User: Which surface of this Corynebacterium phosphotyrosine protein phosphatase I domain-containing protein does my minibinder cover?

The target sequence is MSEVLFVSSSNMGLSRVLEGLLRQAAPGLTVLSAGISIDDDDRGLDEDARRALCEVGARCDGDPHQLTPSLADSADVVIVVGKIDVSDYIAPDVETERWEYDDPADRGIYGYSRYAELRDFFTLRVNTLAERFAA

The starting binder is SMFERLLRDFRRYSRDIKRYVRREFGGAGRKLLREIDAIYERVKRIIRRKAREAKTPGEKRLAIELIRRRIQTGKEYLERKVEELERAQ

Co-folded model of the target and the binder:
Amino acid sequence: MSEVLFVSSSNMGLSRVLEGLLRQAAPGLTVLSAGISIDDDDRGLDEDARRALCEVGARCDGDPHQLTPSLADSADVVIVVGKIDVSDYIAPDVETERWEYDDPADRGIYGYSRYAELRDFFTLRVNTLAERFAA
Amino acid sequence: SMFERLLRDFRRYSRDIKRYVRREFGGAGRKLLREIDAIYERVKRIIRRKAREAKTPGEKRLAIELIRRRIQTGKEYLERKVEELERAQ
């Protein structure tokens, strides 16, 4: 089974939105996400991110996970979201892509509206990635 | 099988580049030799996992493509590291 791993900082927001979208678009694909700096007290998913997923019929259950080299080693591609540095976690033979974006927060847009914009911004790229793994 | 061929070819590549690094750089190449071994072991594990898991012809074609991409990514890294050693003389 092919595997895609999304990586962000906290694994409470954007990487979880992308995980839910790709899982919806490619049901036969194993889709995971993790964070480089998770908080041990974090549970579930940011409620605004969850709402943005629900609107398009997607979901992302479970709690945030810490990125480890073992997790990254198993992925067919690792998608690093934003500008975070993952070099301590990703072996050199692991294919990586960096998905950068203009953060709506830089325009004073937060919460649900921020995640809805990011969801919409990434939708085409997620669908293109899903097609790459179509068997 | 194509999985067996991919592993055999990458094993040969790994042996050849290690021999080159050992003979041309001696002790200066020691860290790179360890990296070559680590990459080989990870690629071997991935090839074996995909060979076990791919059932349909479509799944096998995708698995083969993904293995080739992983191998290419590893080769590009290793060859860049060799070039770095060559420039250091």

Reply: It covers a largely acidic patch made of the target's M1 and S2, the stretch from D73 to D76, the loop from A91 to E95, and R132, F133 and A135 at the C-terminus. The binder faces it with helices 2 and 3. All structures and binding effects here are model predictions, not experimental findings.

User: Taking the starting design as the template, what does L62D do?

Reply: This variant is expected to be a weaker binder. In helix 3, the binder's L62 rests against the target's F133; with aspartate, the model finds no reliable placement. A short, charged side chain is probably a poor partner for an aromatic ring. The template keeps leucine.

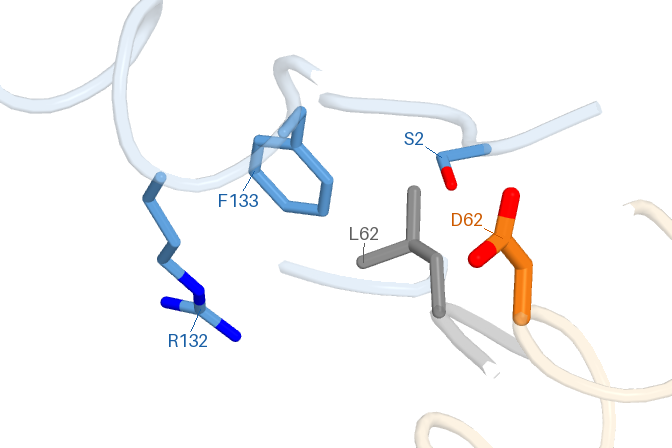
L62D near the target's S2, R132 and F133, with the old side chain gray, the new one orange and target residues blue. These views use one predicted model apiece and draw its polar contacts as dashes; the text goes by what most predictions agree on, which may be fewer bonds.

User: What about T73I in the binder?

Reply: It is superior by the score and becomes the template. In helix 3, threonine touches the target's D93, while isoleucine reaches both D93 and E95. The larger nonpolar group plausibly covers more of the carbon portions of these residues. The gain comes even though the binder's R70 loses a hydrogen bond to the target's D93 backbone.

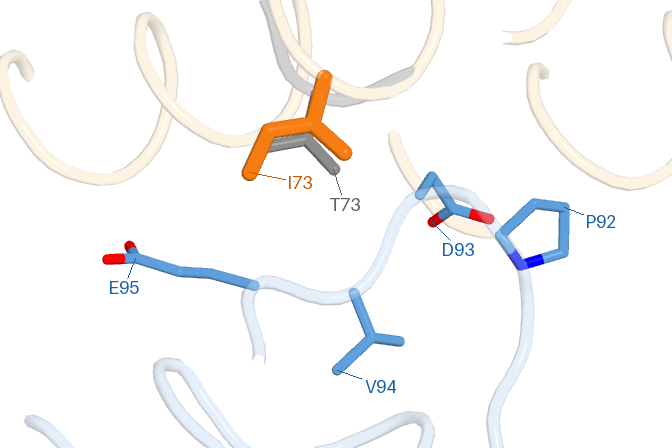
T73I beside the target's P92, D93, V94 and E95.

User: How do G58V and L66K fare together?

Reply: The pair is far inferior by the score and is dropped. Both sit in helix 3, where G58 grazes the target's A135 and L66 lies against its D76 and F133. The variant cannot be docked with confidence. Lysine may suit the ring poorly despite the nearby acid, or valine may crowd the glycine's spot.

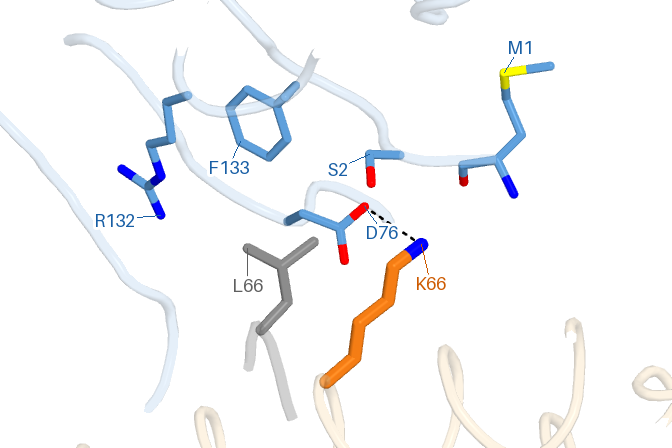
L66K with the target's S2, D76, R132 and F133.

User: Suppose I combine I46M, E53A and L66F.

Reply: Expect a weaker binder, so the template stands. In helix 2, I46 brushes the target's D73 and S74, and E53 hydrogen bonds to its M1 backbone, which an alanine side chain cannot do. Phenylalanine also adds bulk where L66 meets the target's F133. The variant's position is uncertain, and no single substitution can be blamed.

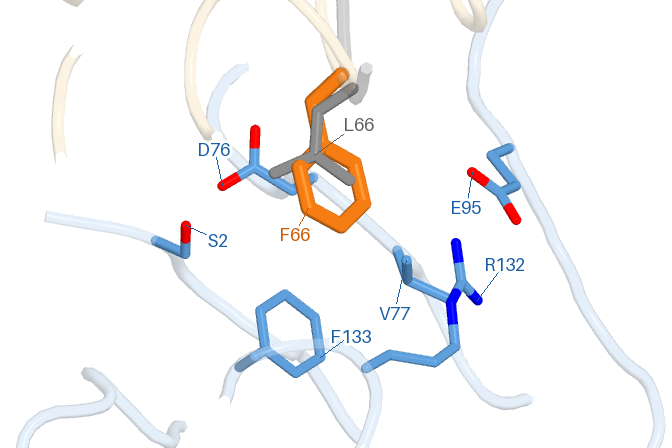
L66F with the target's D76, R132 and F133.

User: And I46F with L62Q?

Reply: That variant is inferior by the score and is set aside. No dependable complex emerges. Glutamine puts a polar amide where leucine meets the target's F133, echoing L62D, but a large ring replacing the lightly engaged I46 could also be responsible.

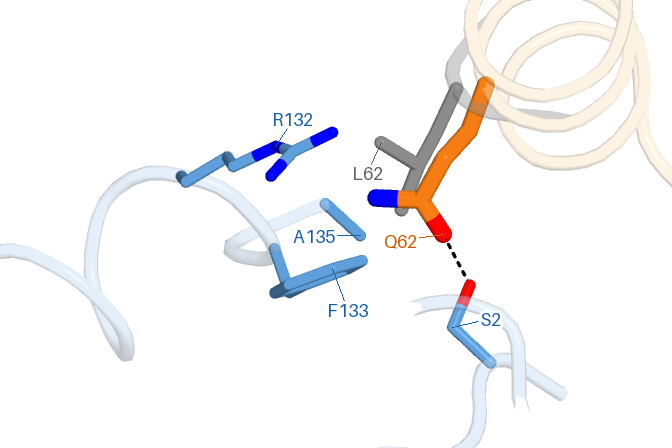
L62Q near the target's R132, F133 and A135.

User: Does A38G change anything?

Reply: It is essentially level by the score, and the template stays. Neither alanine nor glycine at this helix 2 position makes lasting contact with the target. Glycine usually destabilizes helices, but no cost shows here.

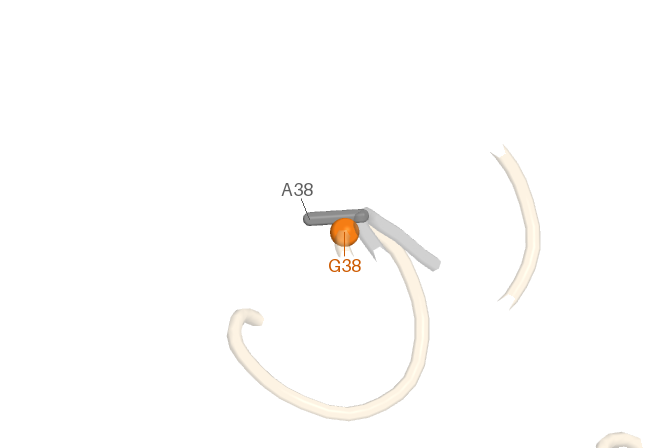
A38G, with no target residue close enough to draw.

User: What happens with I46D, R49Y and L66V?

Reply: The result is expected to be a much weaker binder and is not kept. The model cannot settle on a binding arrangement. Aspartate brings negative charge toward the target's D73, tyrosine replaces the helix 2 arginine that hydrogen bonds to the target's S74 backbone, and valine shortens the side chain reaching its F133. Any of these could contribute.

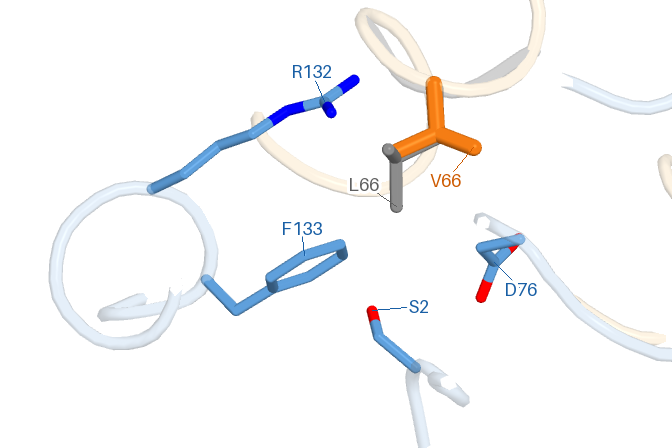
L66V, with the variant laid onto the earlier design's pose, near the target's D76 and F133.

User: How about I46V, R48K and V82A?

Reply: This variant is expected to be a stronger binder, and all three substitutions enter the template. V46 still skims the target's D73 but no longer its S74. Positions 48 in helix 2 and 82 in helix 3 make no persistent target contact before or after, and the binder's R70 loses a hydrogen bond to the target's A75 backbone. The contacts do not explain the gain, and the credit cannot be divided.

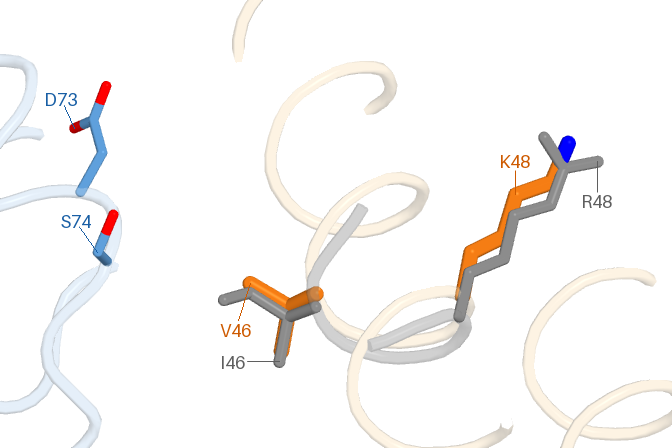
I46V and R48K, with the target's D73 and S74.

User: What does G74S in the binder do?

Reply: By the score it is inferior, so glycine stays. Both residues at this helix 3 position only graze the target's D93, but the binder's I39 loses contact with the target's P92. Even a small added side chain may shift how the helices sit on that loop.

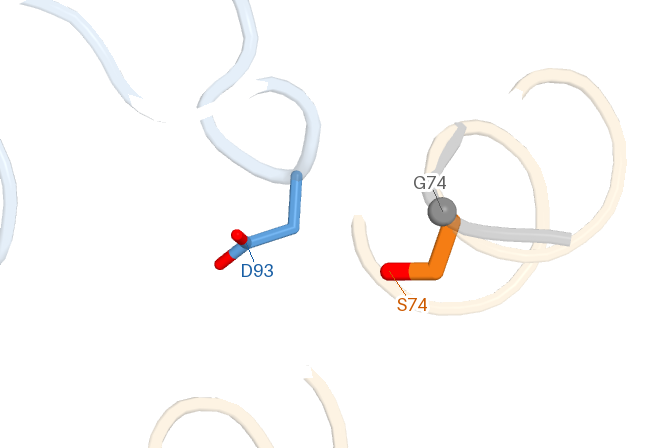
G74S beside the target's D93.

User: And L62R together with Y77V?

Reply: A weaker binder is expected, and the template is unchanged. R62 keeps touching the target's F133 and adds hydrogen bonds to the backbone of its R132 and F133. In helix 3, V77 meets the target's P92 as tyrosine does. Elsewhere, the binder's L66 trades the target's F133 for S2, its I39 leaves P92, and its E53 loses the bond to M1. Those losses seem to outweigh the new bonds, though either substitution could cause them.

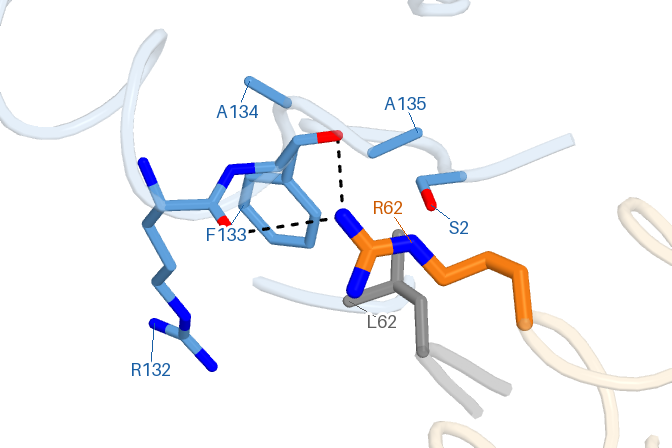
L62R with the target's R132, F133 and A135.

User: What if A38G is paired with Y40F?

Reply: The pair is far superior by the score and forms the new template. Neither helix 2 position holds a contact with the target, before or after, although the binder's R70 regains its bond to the target's A75 backbone. Since A38G alone is neutral on an earlier template, Y40F or the combination is the likelier cause. Removing the hydroxyl might improve the binder's own packing, but that is conjecture.

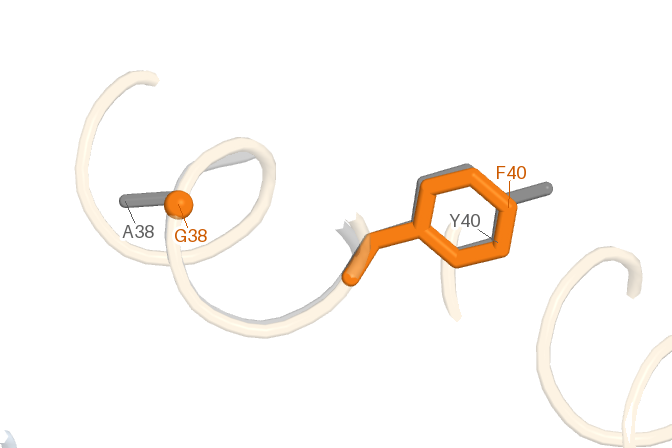
A38G and Y40F, with no target residue close enough to draw.

User: How does E65Y fare?

Reply: It is expected to be a much weaker binder, so glutamate remains. In helix 3, E65 lightly touches the target's R132, whereas tyrosine makes no sustained contact. The binder's R69 also stops lying against the target's E95. The acid may help balance these two arginines, which a neutral ring cannot do.

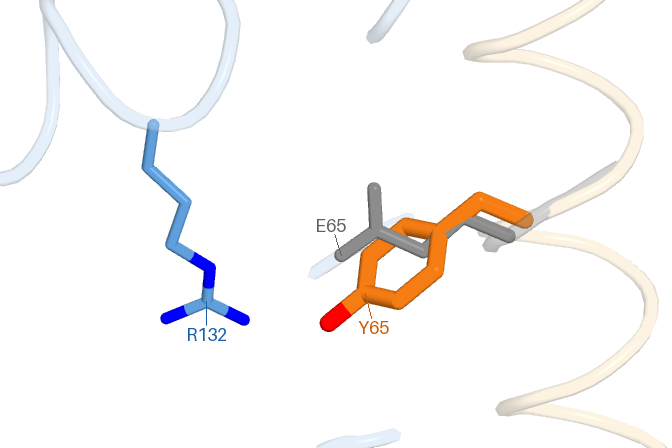
E65Y near the target's R132.

User: What about I39D?

Reply: The score rates it far inferior, and it is discarded. From helix 2, I39 covers the target's P92 and D93; with aspartate, no trustworthy placement is found. The substitution removes a nonpolar partner for proline and probably sets up repulsion with the target's D93.

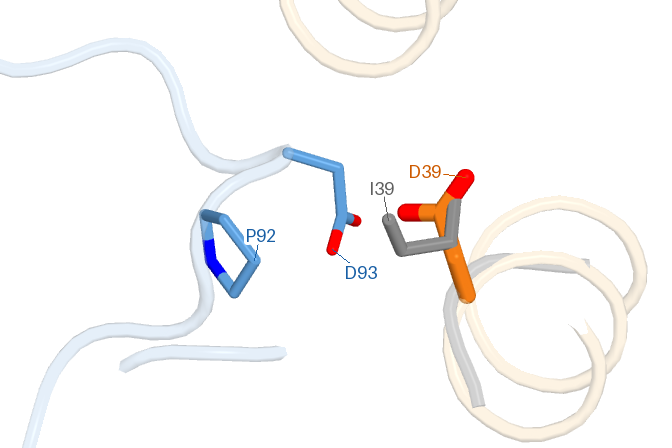
I39D, with the variant laid onto the earlier design's pose, beside the target's P92 and D93.

User: Suppose I make V46A, L66F and R70M.

Reply: Together they are expected to give a much weaker binder, and none is retained. In helix 3, R70 forms a salt bridge with the target's D93 and hydrogen bonds to its D73 and A75 backbone. Methionine's side chain can do neither, and the variant's placement is unresolved. Losing arginine is a plausible cause, but the smaller residue near the target's D73 and the bulkier one near its F133 may also matter.

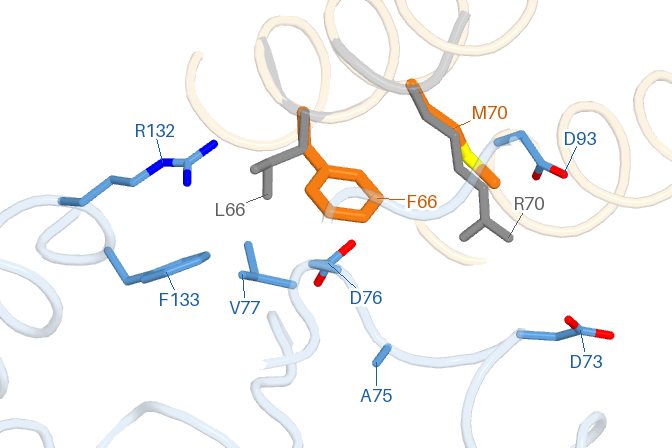
R70M and L66F, with the variant laid onto the earlier design's pose, near the target's D73, A75, D93 and F133.

User: What does I36V do?

Reply: This variant is superior by the score and takes over as the template. Position 36 in helix 2 has no regular target contact with either side chain. Removing one carbon may adjust the binder internally, but the interface contacts offer no explanation.

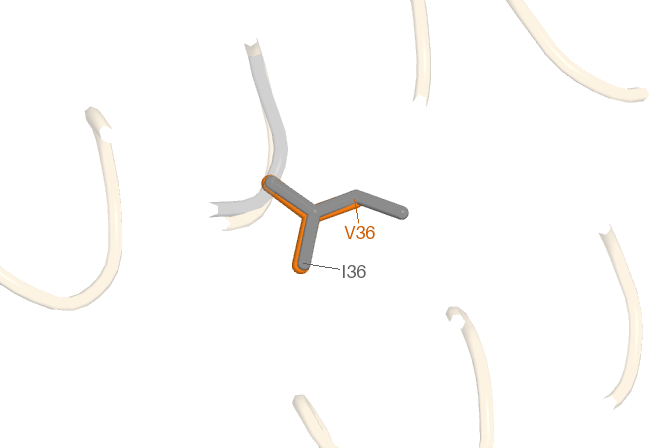
I36V, with no target residue close enough to draw.

User: And I39R, V43H and R70Y together?

Reply: They are far inferior by the score, so the template holds. All three positions border the target's D93: I39 lies against it, V43 in helix 2 brushes it, and R70 pairs with its charge. The model cannot position the variant reliably. Larger residues may crowd the loop, and arginine at 39 does not appear to compensate for the other changes.

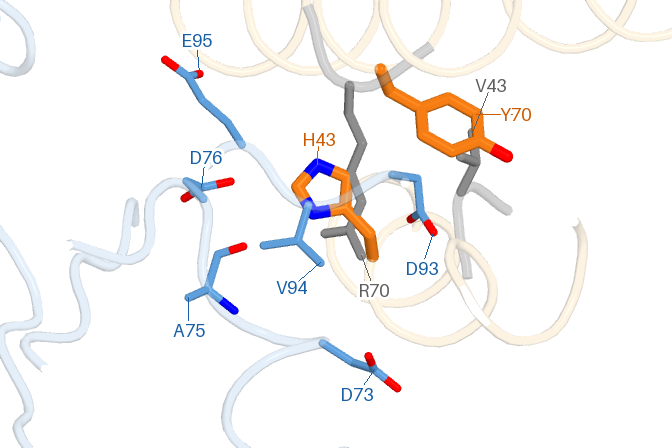
R70Y and V43H, with the variant laid onto the earlier design's pose, near the target's D73, D93 and V94.

User: What happens with V46K?

Reply: It is expected to be a much weaker binder, and valine stays. Where valine just skims the target's D73, lysine forms a salt bridge with its D76 and a hydrogen bond to its S74 backbone. However, the binder's R49 loses its own bond to that backbone. Lysine may displace the arginine and crowd positive charge beside the binder's K50, which already pairs with the target's D76.

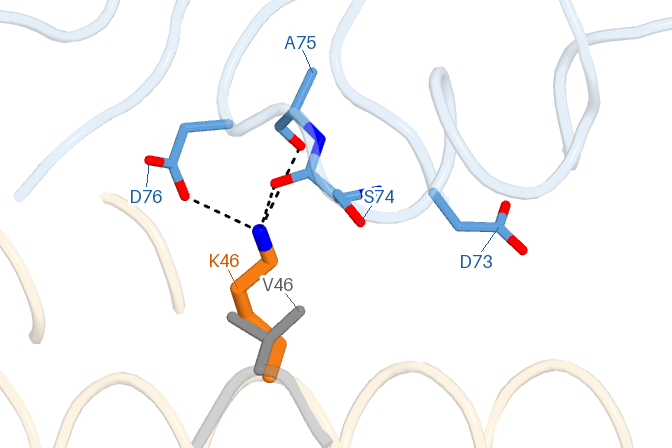
V46K with the target's D73, S74, A75 and D76.

User: How do I39L and K50R fare?

Reply: By the score, this variant is far inferior and is not adopted. L39 keeps contact with the target's D93 but misses its P92. In helix 2, R50 preserves lysine's salt bridge to the target's D76 and adds a hydrogen bond to its M1 backbone, while the binder's R42 no longer lies against the target's D93. A looser fit on the loop may be the cost, though neither substitution is isolated.

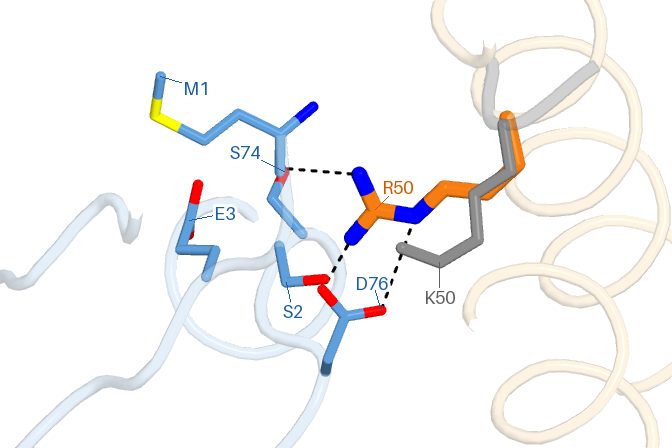
K50R with the target's M1, S2, S74 and D76.

User: Which design is best overall?

Reply: It is the template carrying I36V, A38G, Y40F, I46V, R48K, T73I and V82A. It is expected to be a much stronger binder than the starting design, and its interface is predicted with confidence.

Its sequence is SMFERLLRDFRRYSRDIKRYVRREFGGAGRKLLREVDGIFERVKRVIKRKAREAKTPGEKRLAIELIRRRIQIGKEYLERKAEELERAQ

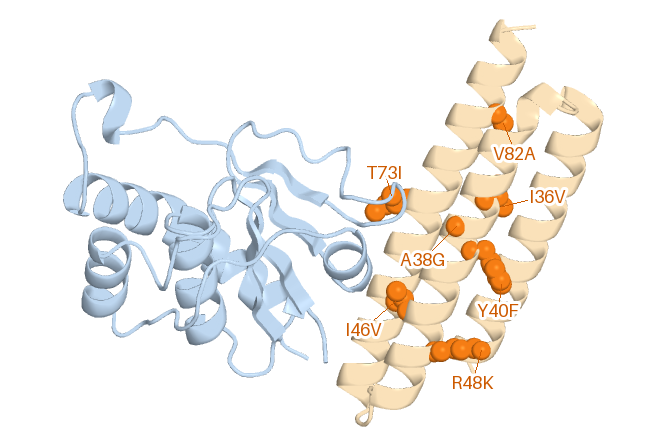
The final complex, with the target pale blue, the binder pale orange and side chains that differ from the start as orange spheres.

User: So what does this target want from a binder?

Reply: The predictions favor positive charges matched to its acids: the binder's R42 and R70 at the target's D93, K50 at D76, and R69 at E95. The binder's R49, E53 and R70 add hydrogen bonds to the target's backbone at S74, M1 and D73, respectively.

They also favor well-fitted hydrophobic side chains: the binder's I39 and Y77 on the target's P92, I73 across D93 and E95, and L62 and L66 on F133. Support is clearest for binder positions 39, 62 and 73, each changed on its own. The best design also keeps a small valine at 46, glutamate at 65 and glycine at 74, and conservative substitutions away from the interface can help.

The predictions argue against acids at binder positions 39 or 62, lysine at 46, tyrosine at 65 and serine at 74. Every variant replacing the binder's L66 or R70 also fares worse, though always with other substitutions present. Above all, avoid adding a salt bridge or hydrogen bond at the expense of contacts already in place.